Q: The target is 2-succinyl-6-hydroxy-2,4-cyclohexadiene-1-carboxylate synthase: MSNFFLPYLKSHFHGTCNGSGEQLLICLHGFGESAAHFSPLTEGLGDQFTIIALDMPLHGKTDWQENRVFEKDDLVAVVMRVLHRYEKERFSLLGYSMGGRLALCLVEKMPTRIDHLIMLAADGLKNNPWHMFVTQTGIGNKLFKYNTFHPQLFFTLLHLWRRLGLLNQSIYKFALHRMDQPEKRELVYNVWTIMRKMMPDKKRCKQLLSGYHVLTLLVFGKYDRVIPPILGTRFADGSFPCKMIVLEKGHQLISTELGFIIKKNL

The starting nanobody, numbered sequentially along its chain, is: EVQLVESGGGLVQPGGSLTLSCAASGFTFSFSKMAWYRQAPGKKRELVAAIGNFGSTKYMDSVKGRFTISRDNAKNSVYLQMNSLRAEDTAVYYCARLYQATGEAISWGQGTLVTVSS

This is the structural model for those sequences.
Amino acid sequence: MSNFFLPYLKSHFHGTCNGSGEQLLICLHGFGESAAHFSPLTEGLGDQFTIIALDMPLHGKTDWQENRVFEKDDLVAVVMRVLHRYEKERFSLLGYSMGGRLALCLVEKMPTRIDHLIMLAADGLKNNPWHMFVTQTGIGNKLFKYNTFHPQLFFTLLHLWRRLGLLNQSIYKFALHRMDQPEKRELVYNVWTIMRKMMPDKKRCKQLLSGYHVLTLLVFGKYDRVIPPILGTRFADGSFPCKMIVLEKGHQLISTELGFIIKKNL
Amino acid sequence: EVQLVESGGGLVQPGGSLTLSCAASGFTFSFSKMAWYRQAPGKKRELVAAIGNFGSTKYMDSVKGRFTISRDNAKNSVYLQMNSLRAEDTAVYYCARLYQATGEAISWGQGTLVTVSS
């Protein structure tokens, strides 16, 4: 495993390089994770791919110094710098959770350069009304910021909704874990806000995946209550070439075993 | 160019108080995680306190309740209020800019000496 930095405007992106294959695989991590999360995939995929995992803004060792949110064209530009660095015109793309939403944004912007799309418990397949409110409106974002420092009402409502049966126990525990400490609340606000423009057009993405013959692999955990497999089933509606795999796991899918499963199904 | 300029160090008696300041420039201060570290002679540099861009704070155990980190985004400054000072607080204090996720230091100031001595 080697580490590298890519300058971009005033910012520096950090990434990792694993494997020695001729094809390039670009990996995008989930919320609160980093490029290192993908290292287990090397054993299964490293012969076919040079695996490039990138730290997104506010993650790992990436230093985002632009006084604005992270935009789709910024992500495209960073990926193009990776392609230039490794002297490739094309790449395969893997997105885990939040990284799946980002991967769909790349499909939307640069479909002609993508050989395979691999989506692991991917976010962005369904619009969450609450997420939309706090990220896409000024008032919603201001309330979100206020609640980051004054979470009593949020926790009261969360407890009430669980008691009334309006909230799934797994979603309740996930939300509580993400929001029980001031540092965690600040991270959620910062990441959701900086990524607010990473909203892919799913219909357009499907058209592009079909039109450019991008082989798509979806992987979900059977017990994943945050991003359940039904979202993958709905996305894989027959309009584009797509395989779907459901593993006997929750939301945490990355493992050495997964690397071999991906290899078998490409 | 990133610059971190510490001030406010000096000699103080045990039980006394001192306020350190760090003026920052050359980066987007309001979006940055900031910290104070210290290094006593012959010792490794250690994290004293850190502050997130919205004001979330973290302290080493030995300074909890005695030290307060704060920031003023309008002045691009971070502060360390040190109360109830002890001889073992004697060190060169460094302002640092941190990676937001890992908490590792990216940039350092030159440091300001704090001596706690009777």

A: All structures and outcomes here are computed, with no experimental check.

Q: If R97Q in the binder's CDR3 were the only difference from the start, would binding remain the same?

A: No, predicted binding would fall sharply. Arg97 forms a salt bridge with target Asp63, and with neutral glutamine the nanobody has no reliable placement, so the charge probably matters. The start remains the current lead.

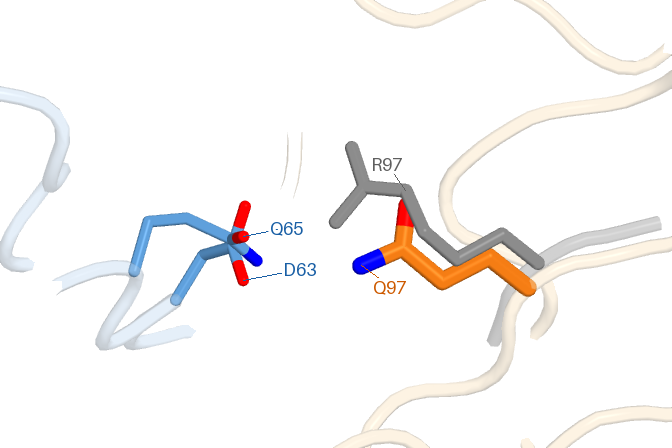
R97Q beside target Asp63 and Gln65, with the old side chain gray, the new one orange and target residues blue. Here and below, any dashes link polar atoms that lie close in one sampled model; only those that persist from model to model count as bonds in the text.

Q: If Y99E and Q100Y in CDR3 were adopted, would they be worth keeping?

A: No, predicted binding declines steeply. Tyr99 originally rests against target Lys61, and Gln100 against target Leu58. The variant's pose is too uncertain to assign blame.

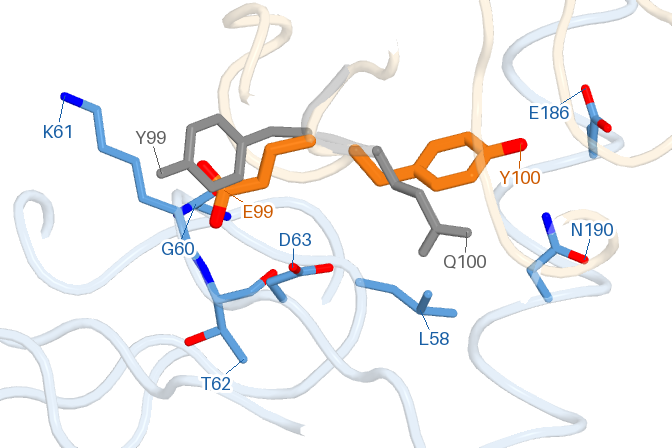
Y99E and Q100Y laid onto the earlier pose, near target Leu58, Lys61 and Asp63.

Q: What's the verdict on Q100Y alone?

A: Favourable: predicted binding improves, making this the current lead. Tyr100 keeps the contact with target Leu58 and reaches a target helix, packing against Leu187 and hydrogen-bonding to Asn190. Its hydroxyl-tipped ring seems suited to spanning both surfaces. Binder Tyr99 also gains a hydrogen bond to target His12. This implicates Y99E in the previous loss.

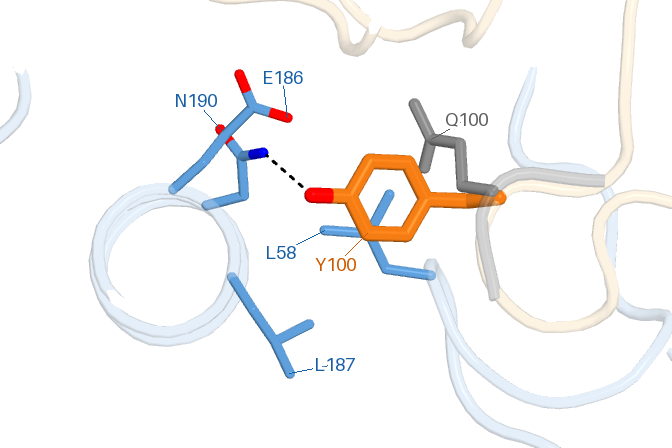
Q100Y among target Leu58, Glu186, Leu187 and Asn190.

Q: If S32L in CDR1 and Y99Q were the only differences from the current lead, would binding remain the same?

A: Yes, predicted binding would be about the same, so neither is kept. Binder position 32 only grazes target Gln65 either way. Gln99 gives up the ring's contacts, including target His12, but hydrogen-bonds to the target backbone at His59, Gly60 and Thr62.

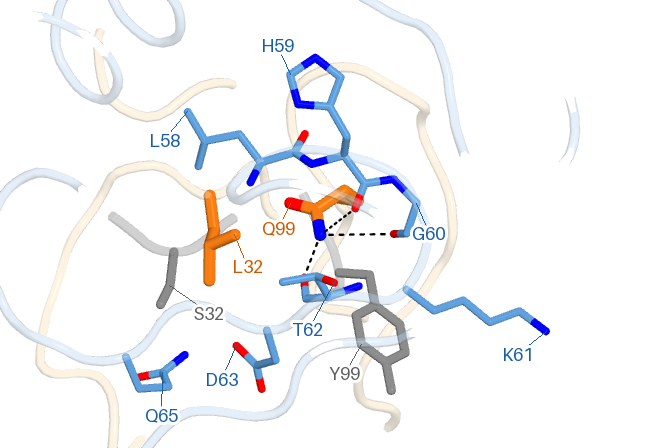
S32L and Y99Q with target His59, Gly60, Thr62 and Gln65.

Q: Would S56N in CDR2 and T102N in CDR3 be worth keeping?

A: No, modelled binding declines. Ser56 lies against target Pro182 and hydrogen-bonds to target Glu186, while Thr102 sits on target Gly60. Both asparagines merely brush the surface, and either could be responsible.

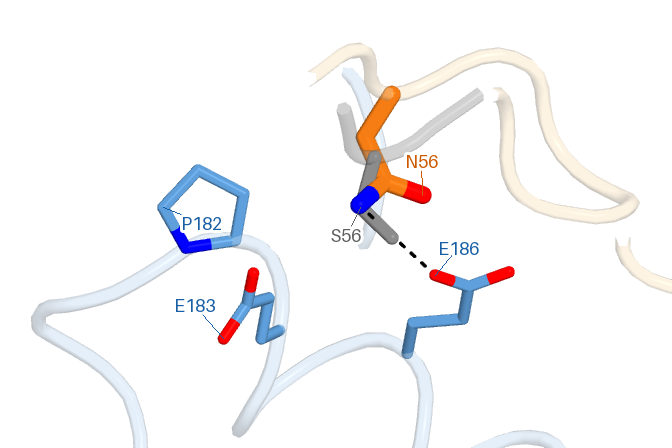
S56N near target Pro182, Glu183 and Glu186.

Q: What's the verdict on G52D with F54Y, both in CDR2?

A: Unfavourable, with weaker predicted binding. Asp52 puts a negative charge beside target Glu186, which glycine hardly touches, so repulsion is plausible. Tyr54 hydrogen-bonds to target Asn190 but loses phenylalanine's packing against target Lys145 and Tyr189.

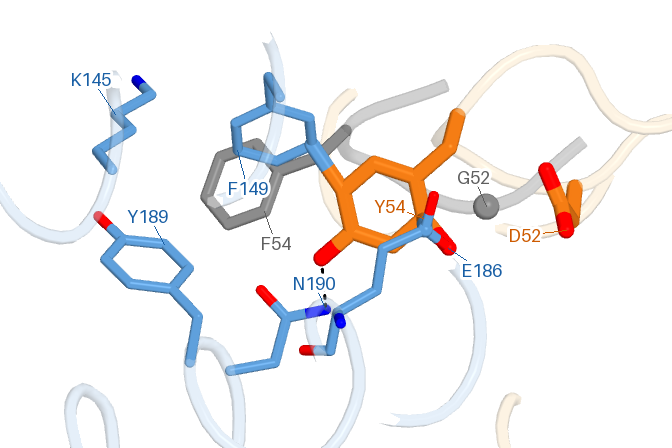
G52D and F54Y with target Lys145, Glu186, Tyr189 and Asn190.

Q: If Y99Q were the only difference, would binding remain the same?

A: No, it is predicted to decrease. Gln99 makes the same backbone hydrogen bonds as before, which apparently cannot replace tyrosine's contacts with target His12 and Lys61 through Asp63. S32L may offset this in the earlier pairing, though its contacts don't show how.

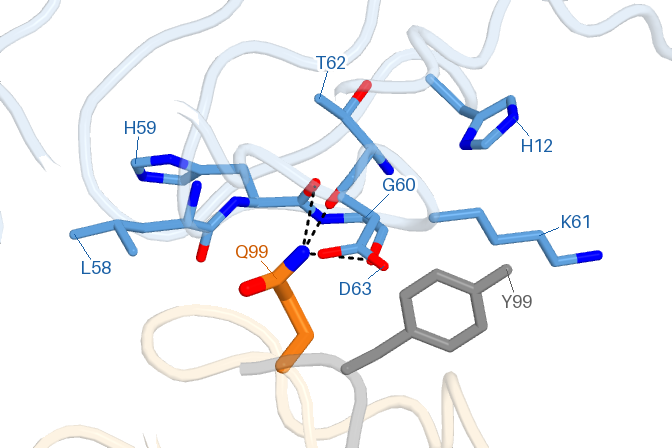
Y99Q near target His12 and Leu58 through Asp63.

Q: Would F31N in CDR1 and I106A in CDR3 be worth adopting?

A: No, predicted binding drops greatly. Phe31 lightly touches several target residues, including Leu58 and Ile194, whereas Asn31 hydrogen-bonds to the backbone of target Glu66. Ala106 loses isoleucine's contact with target Asp63. Shedding hydrophobic bulk at either site may be the cost.

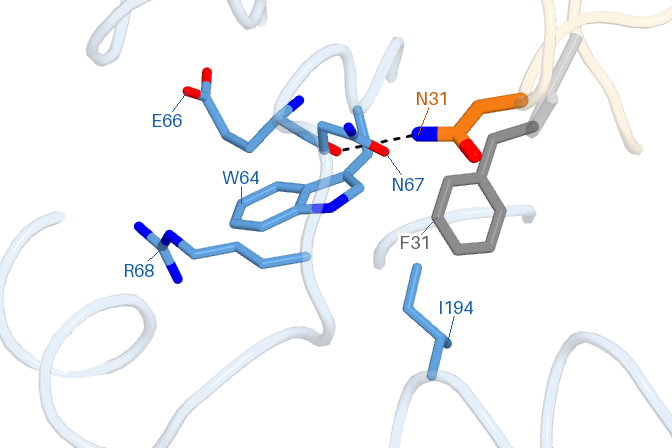
F31N near target Trp64, Glu66, Arg68 and Ile194.

Q: What's the verdict on T28I in CDR1 with A101T in CDR3?

A: Favourable: computed binding improves, and both join Tyr100 in the current lead. Ile28 loses threonine's side-chain hydrogen bond to target Gln65 but keeps the backbone one, and extends its packing to target Glu66. Thr101 stays against target His59 and adds a hydrogen bond to the backbone of target Gly60, which alanine's methyl cannot make. Either replacement could carry the gain. Elsewhere, binder Tyr100 gains a hydrogen bond to target Glu186, while Tyr99 lets go of target His12.

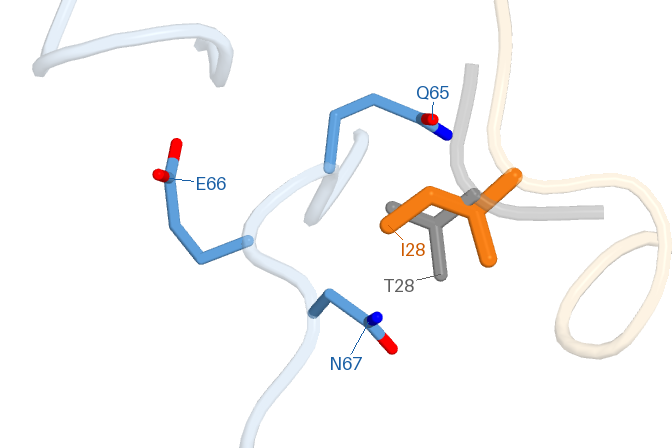
T28I along target Gln65, Glu66 and Asn67.

Q: With only I28M and G52E changed, would binding remain the same?

A: No, it is expected to fall sharply, and no dependable pose emerges. Glutamate at 52 might repel target Glu186, as suspected for aspartate, but losing Ile28's fit along target Gln65 to Asn67 could also contribute.

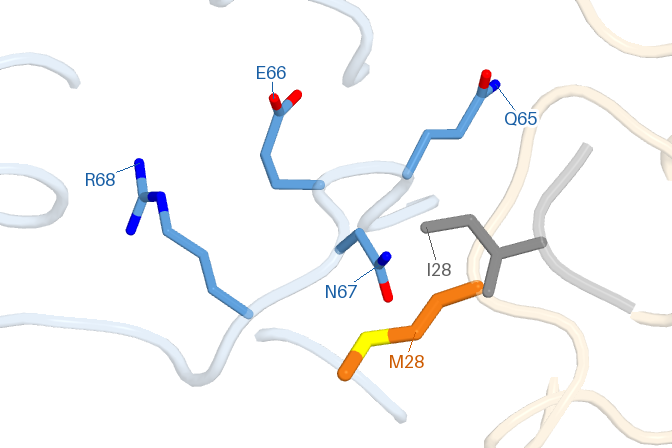
I28M beside target Gln65 through Arg68.

Q: If Y100S and I106L were adopted, would they be worth keeping?

A: No, predicted binding declines heavily. Ser100 still touches target Leu58 but seems too short to reach target Glu186, Leu187 and Asn190. Leu106 packs more closely against target Asp63, while binder Ile28 loses its hold on target Gln65 and Glu66.

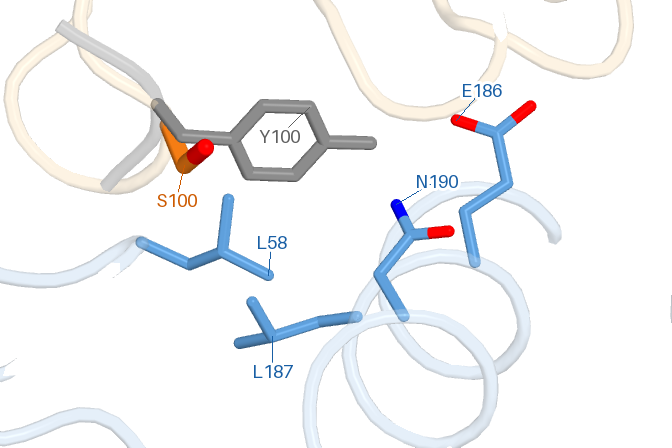
Y100S with target Leu58, Glu186, Leu187 and Asn190.

Q: What's the verdict on F54Y with R97I?

A: Unfavourable, with weaker modelled binding. In this trial Tyr54 preserves phenylalanine's contacts, whereas Ile97 loses the salt bridge to target Asp63 and finds no lasting partner. The missing charge is the likelier cause.

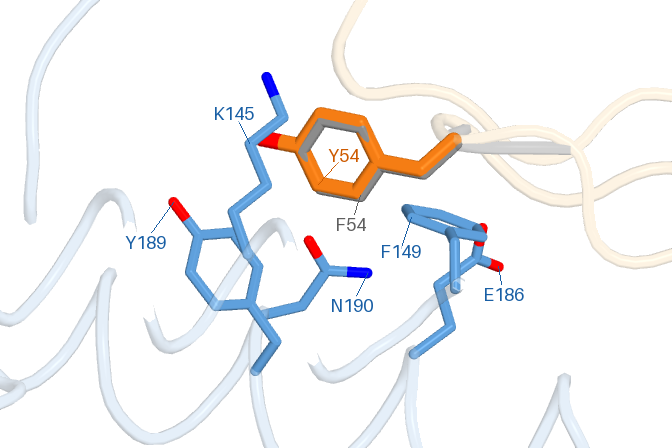
F54Y among target Lys145, Phe149, Glu186 and Tyr189.

Q: If Y99N were the only difference, would binding remain the same?

A: No, predicted binding would be far weaker. Tyr99 leans on target Lys61, and with asparagine the complex cannot be modelled with confidence. As with glutamine, a smaller polar group seems a poor substitute for the ring.

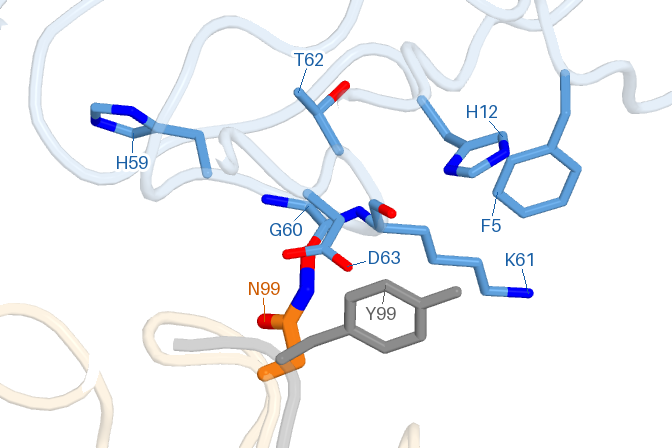
Y99N near target Phe5, His12, Lys61 and Asp63.

Q: Would R97H and T101F be worth keeping?

A: No, computed binding declines steeply. His97, shorter than arginine and mostly uncharged, scarcely reaches target Asp63. Phe101 lies against target Gly32, His59 and Gly60 but lacks threonine's hydrogen bond. The added packing apparently cannot repay the lost polar interactions.

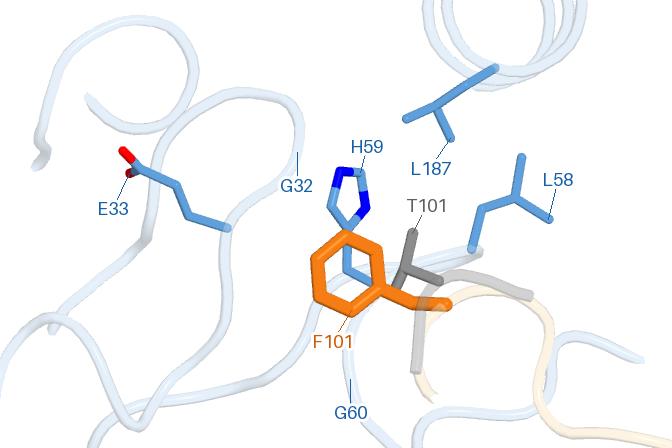
T101F beside target Gly32, His59 and Gly60.

Q: What's the verdict on S56L with T102Y?

A: Unfavourable, with much weaker predicted binding. Leu56 still meets target Pro182 and Glu183, but the hydrogen bonds to target Glu186 from binder positions 55, 56 and 100 disappear. Tyr102 keeps target Gly60 and adds Lys61. The broken network is a plausible cause, though neither replacement is tested alone.

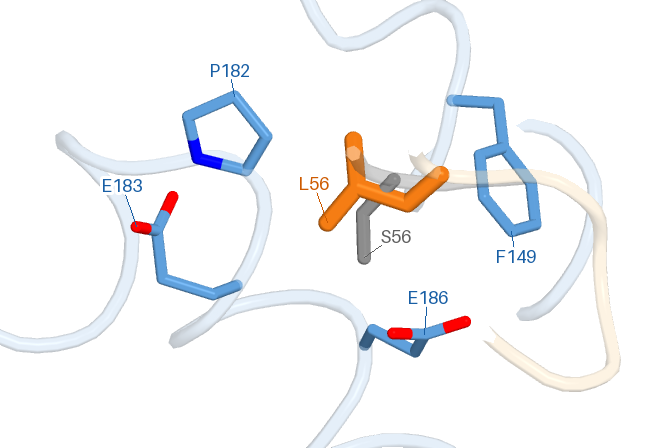
S56L near target Phe149, Pro182, Glu183 and Glu186.

Q: If S32N and F54L were the only differences, would binding remain the same?

A: No, it is predicted to increase, and both enter the current lead. Asn32 hydrogen-bonds to target Gln65, where the shorter serine has no stable contact. Leu54 retains most of phenylalanine's packing, trading target Asn190 for Thr148, which suggests this helical patch accepts a nonpolar side chain without a ring. The credit cannot be divided between them.

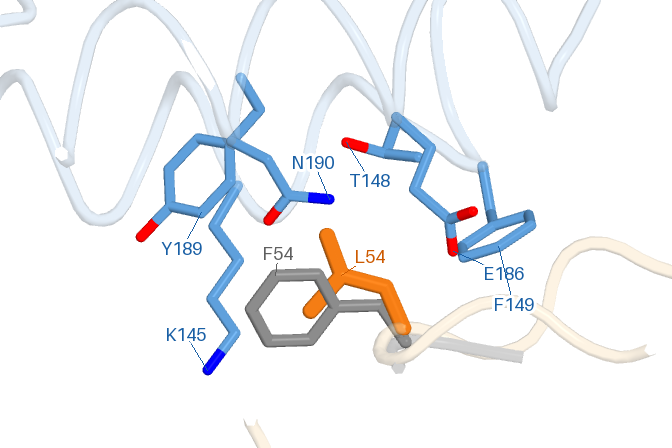
F54L among target Lys145, Thr148, Phe149, Glu186 and Tyr189.

Q: Which design is best overall?

A: The one carrying T28I, S32N, F54L, Q100Y and A101T. Its interface is modelled with confidence, and its predicted binding is far better than the start's: EVQLVESGGGLVQPGGSLTLSCAASGFIFSFNKMAWYRQAPGKKRELVAAIGNLGSTKYMDSVKGRFTISRDNAKNSVYLQMNSLRAEDTAVYYCARLYYTTGEAISWGQGTLVTVSS

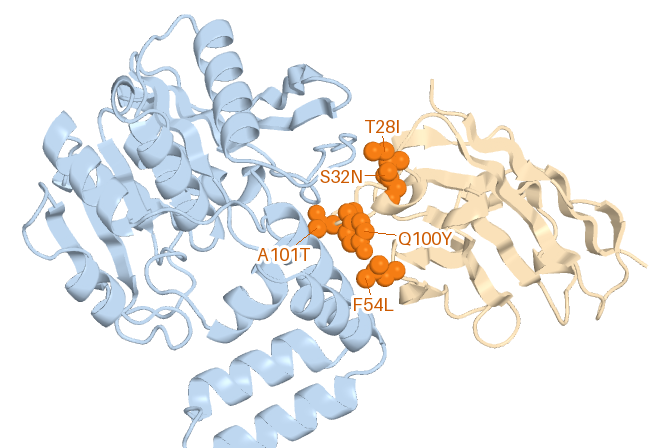
The final complex, with the target pale blue, the binder pale orange and the replaced side chains as orange spheres.

Q: What does this target want from a binder?

A: Along the target loop from Leu58 to Asn67, the predictions favor complementary charges: binder Arg97 pairs with target Asp63, and binder Glu104, never varied, with target Lys61. They favor tyrosine at binder position 99 for packing and at 100 for bridging loop and helix, the latter being the only gain traced to a single replacement. Binder Ile28 adds packing, and Asn32 and Thr101 add hydrogen bonds, though each is supported only as half of a pair.

Against the target helices, they favor nonpolar leucine at binder position 54 and a small serine at 56, with the hydrogen bonds around target Glu186 intact.

They argue against removing the binder's charge at 97 or its ring at 99. On evidence from paired replacements only, they also discourage acids at 52, larger side chains at 56, and trimming Tyr100 or the Phe31 and Ile106 pair.